Fitting an antibody to a bacterial cupin domain

A surface that mixes charged side chains with small hydrophobic patches poses a chemical problem: a binder must cover the greasy parts while compensating the polar groups it removes from water. The site on this target, a bacterial cupin domain-containing protein, was such a surface, and the binder was an antibody Fv. All structures and outcomes described here came from prediction, with no affinity measured.

Target sequence: MSEAVFFPDSALELEEIEPGKVSRKIRAHGGGLMAVEVFFKAGAIGYEHRHVHEQVCYCLEGEFVFTVEGESTTLRAGDSVFIKSSVLHGATCVVEGRLLDIFTPQREDFLKA

Starting antibody: VH: QVQLVQSGAEVKKPGASVKVSCKASGYTFTLYLINWMRQAPGQGLEWMGWISDIDPRITYADKFQGRVTFTLDTSISTAYMELSRLRSDDTAVYYCAREGVLGGSSALDYWGQGTLVTVSS VL: DVVMTQSPLSLPVTLGQPASISCRSSQSPLDSNSNSAPHWYLQKPGQSPQLLIYLNSRRFSGVPDRFSGSGSGTDFTLKISRVEAEDVGVYYCMQGFGSRSTFGQGTKLEIK

Predicted structure:
């Protein structure tokens, strides 16, 4: 587990999730919280999935069609969605952008061994 | 090392119930969903449903609705599947599997070794 | 509701040759905007299934790069560029639709 409290951008690792389309950067984590910035090219897909972690997704930039349990809405900069534990969700990037995902508890599966 | 260890083989008569256990180790049990599958002799995999803990949710496949019950005992990191009113066509190997992979997918990344349940008169 | 249809159901292959397995989902008009992607599993003889490919094209840890997945919409393919003896077993695709999941029927890969 990380013991850091400061996460300067220059020290953060950009991880490609889908080459040329989706990448992410763990912005900060500690205790029961993790914040992850996810970068999408237009047309890129955040495939539908579920996890026990509760999540807030905040759109920093761009335009996304976000789906929660089969119901979709468009997220633009400043919009957010809350996702309950174990609820199916996904997104399609319409206009290139970035989502900020906040999880509780931490997504330990995103942390390197 | 992530590991799911299931209870041993069972022989049951029609009409009885069976409860299969799945003990997890090597990870934080409550942070992943558990799925149950079965495989009849010579047949393919059949999904039975899943259970989660933090904000408890359960989904049963329609075929098993009303006969199957999933439970968790988080104090011993163990999932249970109970199937009631057994029939001969419930003879199968039953599997538990953890749902979750790096990147937040819903794939089944680690599986138990399987539990043979034989239903015969 | 959703059926995953694999083809072929039996696949004899010569060692060192490529192999290709197809998985097709049935889709209703209500699924037209689904962003679900399949996962692929291998069940070797006498063993539990093991994850090979998740989210259509991502290899699970430890899976050799001769395995690849591709496809979109309702049609997906698992490819093995050079079949080895350890690749023998039954391959399953799996996909989630809503809160539910469905396996294909399986494709048995054998060395001929």
């Amino acid at each position: 587990m990380s013991e850091a409290v400061f996460f300067p951008d220059s020290a953060l690792e950009l991880e490609e999730i889908e080459p040329g389309k989706v990448s992410r950067k763990i912005r900060a984590h500690g205790g029961g919280l993790m914040a992850v910035e996810v970068f999408f090219k237009a047309g890129a897909i955040g495939y539908e999935h579920r996890h026990v972690h509760e999540q807030v997704c905040y759109c920093l930039e761009g335009e996304f069609v976000f789906t929660v349990e089969g119901e979709s809405t468009t997220l633009r900069a400043g919009d957010s969605v809350f996702i309950k534990s174990s609820v199916l969700h996904g997104a399609t990037c319409v206009v290139e952008g970035r989502l900020l995902d906040i999880f509780t508890p931490q997504r330990e599966d995103f942390l390197k061994a | 090392q992530v590991q799911l260890v299931q209870s041993g083989a069972e022989v049951k008569k029609p009409g009885a119930s069976v409860k299969v256990s799945c003990k997890a180790s090597g990870y934080t049990f409550t942070l992943y969903l558990i799925n149950w599958m079965r495989q009849a002799p010579g047949q393919g995999l059949e999904w039975m449903g899943w259970i989660s803990d933090i904000d408890p949710r359960i989904t049963y496949a329609d075929k098993f609705q009303g006969r199957v019950t999933f439970t968790l005992d988080t104090s011993i990191s163990t999932a249970y599947m109970e199937l009631s009113r057994l029939r001969s066509d419930d003879t199968a190997v039953y599997y538990c599997a953890r749902e979750g992979v790096l990147g937040g997918s819903s794939a089944l990344d680690y599986w138990g070794q399987g539990t043979l349940v034989t239903v015969s008169s | 509701d959703v059926v995953m249809t694999q083809s072929p159901l039996s696949l004899p292959v010569t060692l060192g040759q490529p192999a290709s397995i197809s998985c097709r989902s049935s889709q209703s008009p209500l699924d037209s905007n689904s962003n679900s992607a399949p996962h692929w599993y291998l069940q070797k003889p006498g063993q539990s299934p093991q994850l090979l490919i998740y989210l259509n094209s991502r290899r699970f840890s430890g899976v050799p790069d001769r395995f690849s997945g591709s496809g979109s919409g309702t049609d997906f393919t698992l490819k093995i560029s050079r079949v080895e003896a350890e690749d023998v077993g039954v391959y399953y695709c799996m996909q989630g639709f809503g809160s539910r999941s469905t396996f294909g029927q399986g494709t048995k890969l054998e060395i001929k």

Residues are numbered sequentially along each chain, without an antibody numbering scheme. Each trial was compared with the parent sequence, meaning the best design up to that point.

Trial 1, heavy-chain I54→L/S105→V, was predicted to bind more tightly. Serine 105 had only grazed target H49, whereas valine packed against target Y47, a suitable aromatic partner for its methyl groups. Leucine 54 kept isoleucine's contact with target V52 but lost target P105, and some packing elsewhere on V52 and Y47 disappeared. The valine seemed the likelier source of the gain, though it was not tested alone. Both substitutions entered the parent sequence.

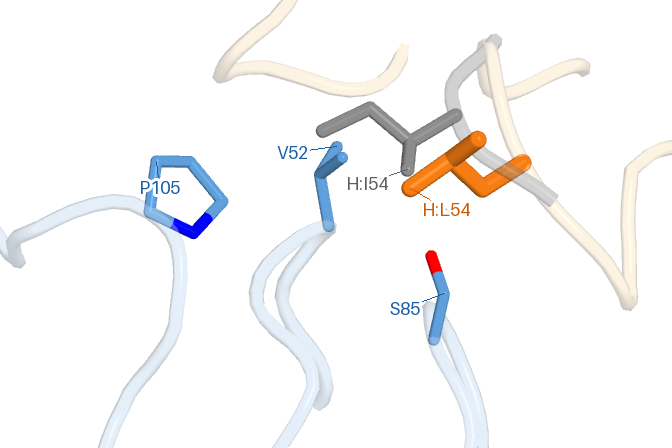
Heavy-chain I54→L is shown with the old side chain in gray, the new one in orange, and target V52, S85 and P105 in blue. Here and below, any dashes link polar atoms that lie close in one sampled model; the text follows the consensus of the predictions, so the two can differ.

Trial 2, heavy-chain Y32→I / light-chain R58→K, was strongly disfavored by the calculation and was discarded. The tyrosine had brushed target V52 and D109, while isoleucine reached only V52. The arginine's faint contacts with target E18 and Y47 gave way to an equally faint one with I17. Elsewhere, heavy-chain L31 traded target E108 for V52, and heavy-chain V101 gained target H51. These small shifts did not explain so large a loss.

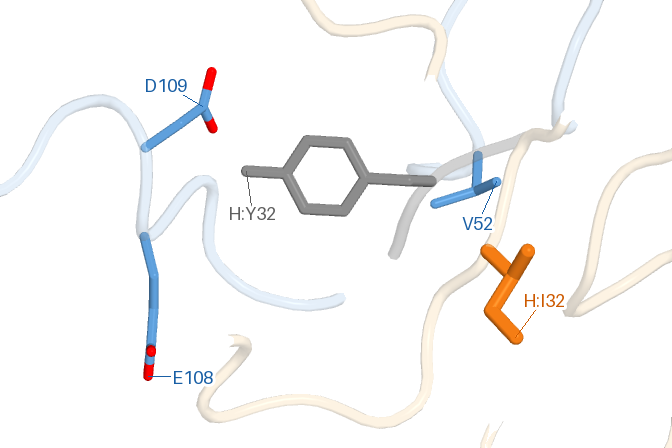
Heavy-chain Y32→I is shown with target V52, E108 and D109.

In trial 3, heavy-chain D55→R / light-chain S34→G outperformed the parent sequence in silico. Aspartate 55 had made only glancing contact with target K84 and S85. The longer, positive arginine packed against target E54 and S85 and formed a salt bridge with E54, while nearby heavy-chain leucines regained target V52 and P105. Glycine 34 gave up a marginal contact with target E48. Better charge matching and restored packing may both have contributed, and the pair was carried forward.

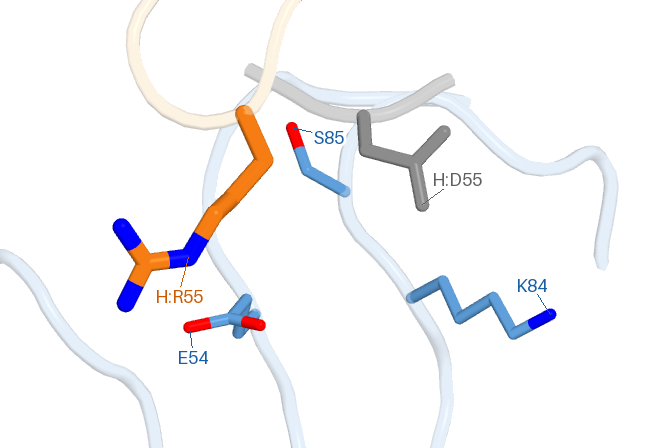
Heavy-chain D55→R appears beside target E54, K84 and S85.

Trial 4, heavy-chain D53→Y / light-chain N35→V, was predicted to be advantageous. Aspartate 53 had skimmed target V52 and S85, and tyrosine made no lasting contact. Valine 35 lay against target I45 and Y47 as asparagine had, but its nonpolar side chain plausibly suited that patch better. Heavy-chain L54 also gained packing on target E54 and S85, while heavy-chain L31 lost target V52. Both substitutions were kept.

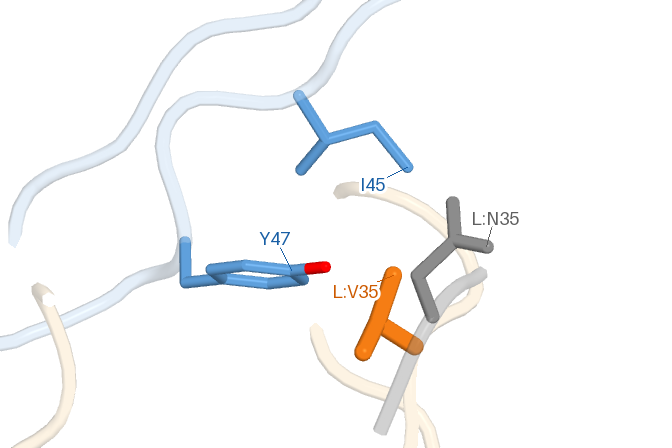
Light-chain N35→V is shown with target I45 and Y47.

Trial 5 combined heavy-chain S52→A / light-chain F97→N and was predicted to bind more weakly. Alanine lacked the hydroxyl through which serine had hydrogen-bonded to target S86, and it only grazed S86 and V52. Neither residue at light-chain position 97 engaged the target steadily, so the lost bond was the simplest explanation. The parent sequence stood.

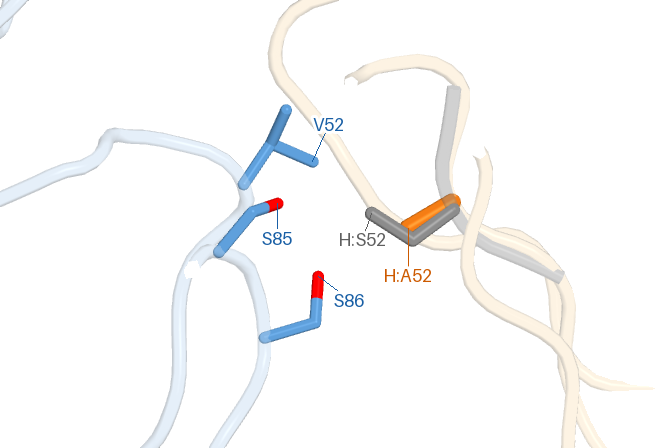
Heavy-chain S52→A appears with target V52, S85 and S86.

In trial 6, heavy-chain R55→N / light-chain S32→H was expected to hurt and was not kept. Asparagine lost the salt bridge to target E54. Serine 32 had hydrogen-bonded to target E48 and T67, whereas the bulkier histidine rested on target G70. Heavy-chain L33 also lost target V52, and a new salt bridge between light-chain R58 and target E18 apparently did not compensate.

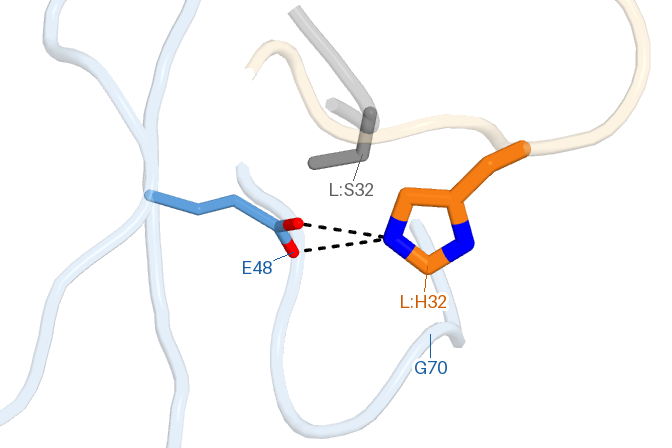
Light-chain S32→H is shown with target E48 and G70, with the old binder laid onto the new pose.

Trial 7, heavy-chain A107→V / light-chain S32→K, was predicted to be tolerated, leaving the parent sequence in place. Position 107 had no stable target contact with either side chain. Lysine 32 lost the serine's hydrogen bonds and merely brushed target G70. Those bonds therefore looked dispensable, unless the valine offset their loss indirectly.

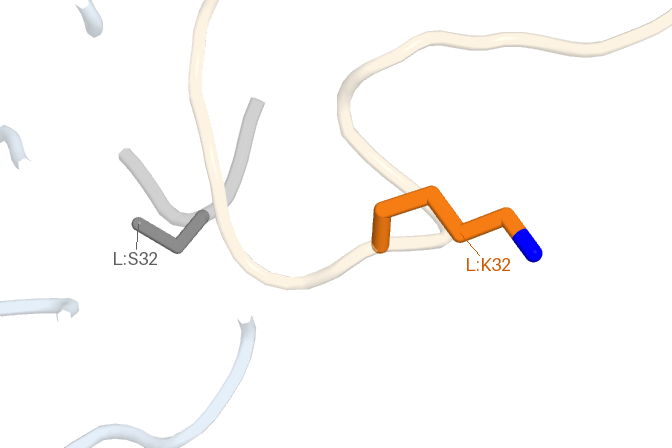
Light-chain S32→K is shown with the old binder laid onto the new pose.

Trial 8, heavy-chain L33→T / light-chain R58→L, underperformed badly in silico and was dropped. Leucine 33 had packed across target R50, H51 and V52, while the shorter, more polar threonine scarcely reached V52 and S86. Light-chain position 58 lost its slight contact with target Y47. Lost hydrophobic cover offered a plausible cause, despite new packing elsewhere on target S85 and Y47, but R58 had also been replaced in trial 2.

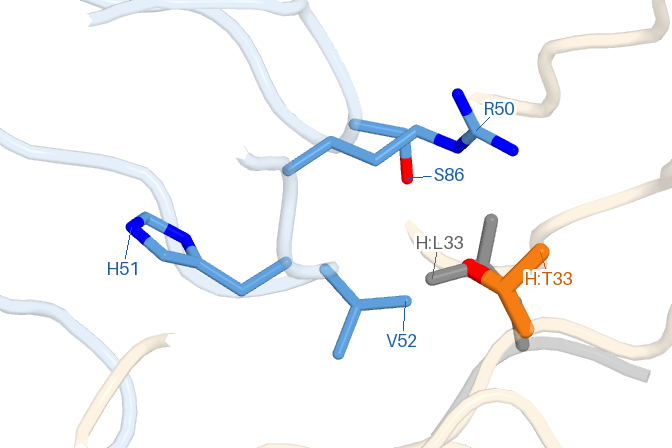
Heavy-chain L33→T appears with target R50, H51, V52 and S86.

Trial 9, heavy-chain T28→H/R57→Q, was disfavored by the calculation. Histidine preserved the hydrogen bond to target E108 and added packing. Arginine 57 had lain along target K84, S85 and S86 and hydrogen-bonded to the S85 backbone, whereas glutamine only skimmed the serines. The arginine's contacts may thus have outweighed its repulsion from the positive K84. Neither substitution was retained.

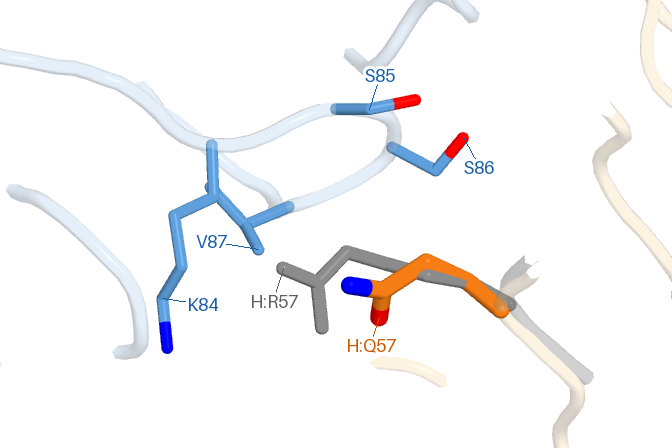
Heavy-chain R57→Q is shown with target K84, S85, S86 and V87.

In trial 10, heavy-chain W50→E / light-chain R58→S was predicted to be severely damaging and was rejected. Tryptophan had packed against target R50 and S86, and glutamate replaced that packing with a salt bridge to R50. An ion pair costs energy to desolvate and may have been a poor exchange for a broad ring. Heavy-chain R57 also lost its bond to the target S85 backbone, and light-chain position 58 again lost touch with target Y47.

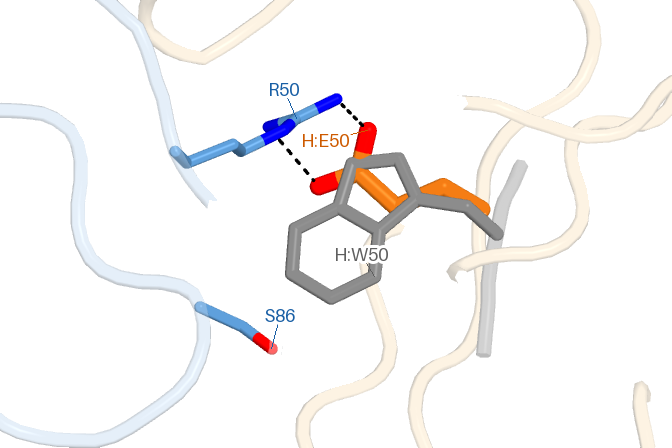
Heavy-chain W50→E appears beside target R50 and S86.

Trial 11, heavy-chain T30→M/R55→N, was predicted to bind about as tightly as the parent sequence, which was retained. Position 30 grazed target V52 before and after, and asparagine again lost the salt bridge to target E54. Barring hidden compensation by methionine, that bridge mattered less than trial 3 had suggested, making the histidine the stronger suspect in trial 6.

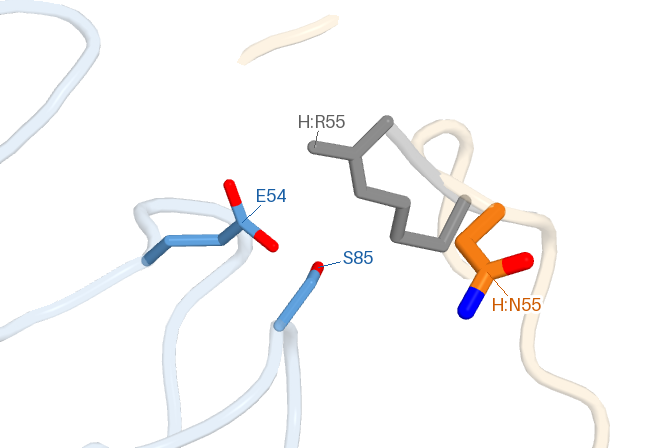
Heavy-chain R55→N is shown with target E54 and S85.

Trial 12, heavy-chain E99→Q/V101→R, was expected to hurt greatly and was set aside. Glutamate 99 had formed a salt bridge with target R50, and valine 101 had packed against target H49. The variant could not be placed reliably, so its contacts were unknown. Removing a negative charge and adding a bulky positive group near a target arginine may have disrupted the fit.

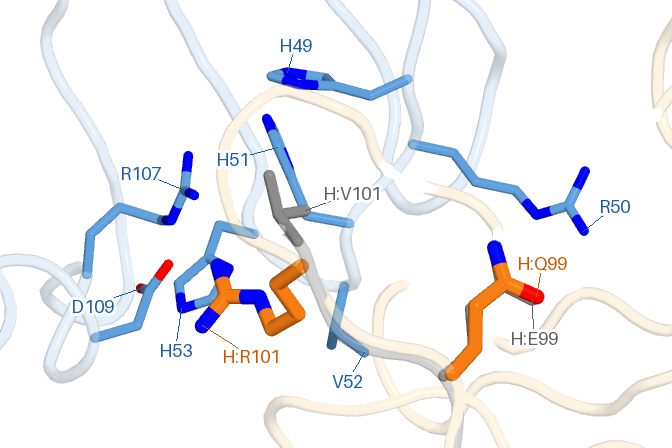
Heavy-chain E99→Q/V101→R is laid onto the earlier design's pose, with target H49, R50, H51, V52, H53, R107 and D109.

In trial 13, heavy-chain S106→E / light-chain S32→H underperformed in silico and was not adopted. Glutamate packed against target R50 and H51, but lost serine's hydrogen bond to the R50 backbone and made no salt bridge. Heavy-chain V101 shifted from target H49 to D109. Histidine 32 lost the bonds to target E48 and T67 and found no steady partner, so either substitution could have been responsible.

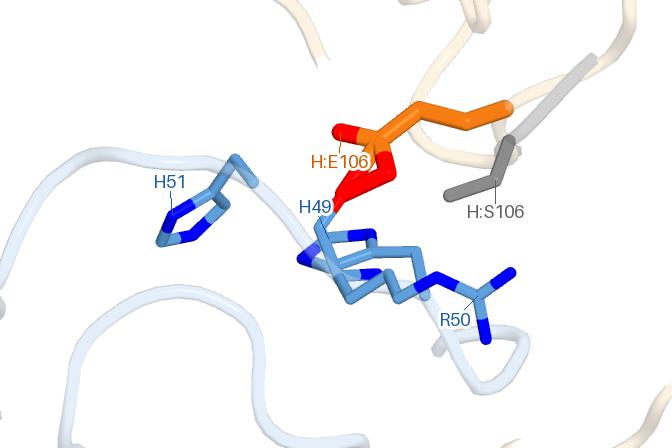
Heavy-chain S106→E appears with target H49, R50 and H51.

Trial 14, heavy-chain L31→P / light-chain G98→L, was predicted to bind more weakly and was discarded. Leucine 31 had covered target H53, P105 and E108, while the compact, rigid proline only brushed V52 and H53. Light-chain position 98 stayed in marginal contact with target R50 and L88. Lost packing was a likely cause, although both substitutions also restricted backbone freedom.

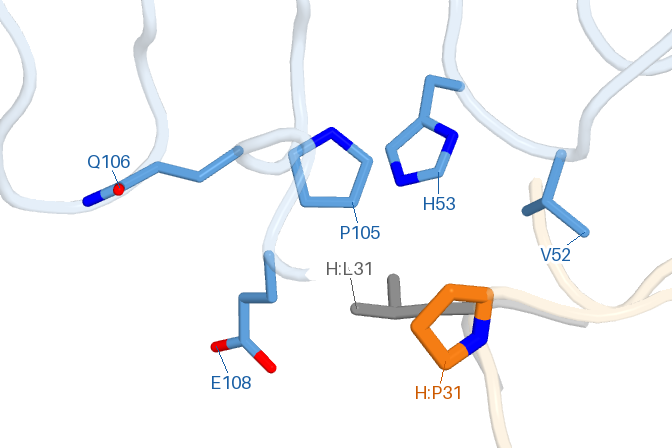
Heavy-chain L31→P is shown with target V52, H53, P105, Q106 and E108.

Trial 15, heavy-chain E99→D / light-chain G98→W, was heavily disfavored by the calculation, and the parent sequence remained. Aspartate kept the salt bridge to target R50, tryptophan added a hydrogen bond to it through its own backbone, and heavy-chain V101 lost target H49. These contacts did not account for the size of the loss, though a shorter acid or a large ring replacing glycine could have strained the loops.

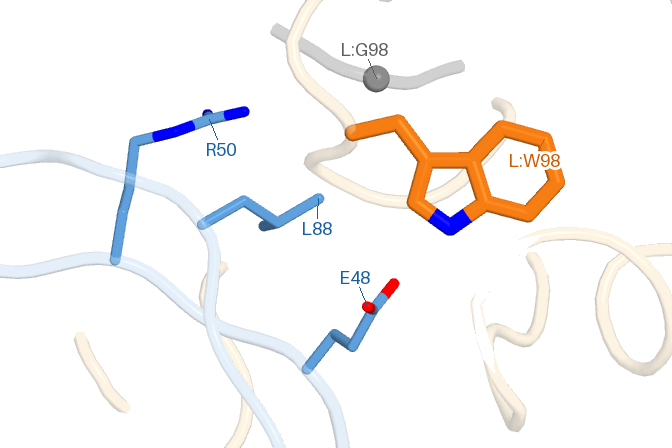
Light-chain G98→W appears with target E48, R50 and L88.

The best design overall came from trial 4 and carried heavy-chain D53→Y/I54→L/D55→R/S105→V and light-chain S34→G/N35→V. It far outperformed the starting antibody in silico, and its interface was predicted with confidence.

Final antibody: VH: QVQLVQSGAEVKKPGASVKVSCKASGYTFTLYLINWMRQAPGQGLEWMGWISYLRPRITYADKFQGRVTFTLDTSISTAYMELSRLRSDDTAVYYCAREGVLGGVSALDYWGQGTLVTVSS VL: DVVMTQSPLSLPVTLGQPASISCRSSQSPLDSNGVSAPHWYLQKPGQSPQLLIYLNSRRFSGVPDRFSGSGSGTDFTLKISRVEAEDVGVYYCMQGFGSRSTFGQGTKLEIK

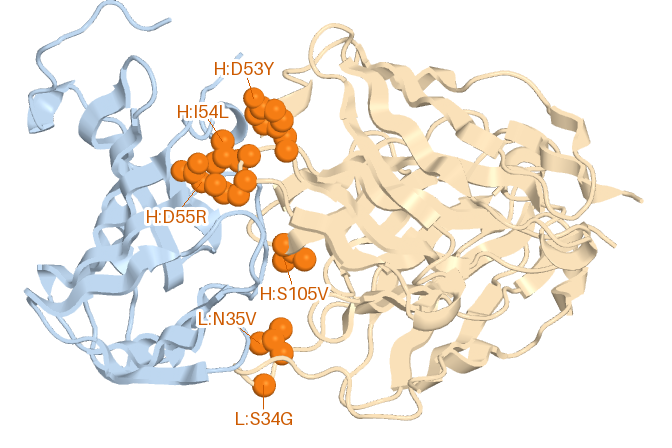
The final complex is shown with the target in pale blue, the binder in pale orange, and side chains that differ from the start as orange spheres.

Because substitutions came in pairs, preferences at single positions remained inferences. Around the target loop from H49 to V52, the predictions favored hydrophobic cover from heavy-chain L33, W50 and V101, glutamate at heavy-chain 99 opposite target R50, and a small hydrogen-bonding serine at heavy-chain 106. The target I45 and Y47 patch suited nonpolar side chains, here valines at heavy-chain 105 and light-chain 35. Target S85 and S86 suited the hydrogen bonds of heavy-chain R57 and S52, with heavy-chain L54 alongside, while heavy-chain L31 covered target P105 and E108. The polar contacts of heavy-chain R55 and light-chain S32 appeared more negotiable.

The predictions argued against shrinking the hydrophobic side chains, exchanging aromatic packing for an ion pair, or adding positive charge near target R50. They also favored avoiding histidine at light-chain 32 and keeping light-chain R58 and G98, which made little direct contact but accompanied a predicted loss whenever they were replaced.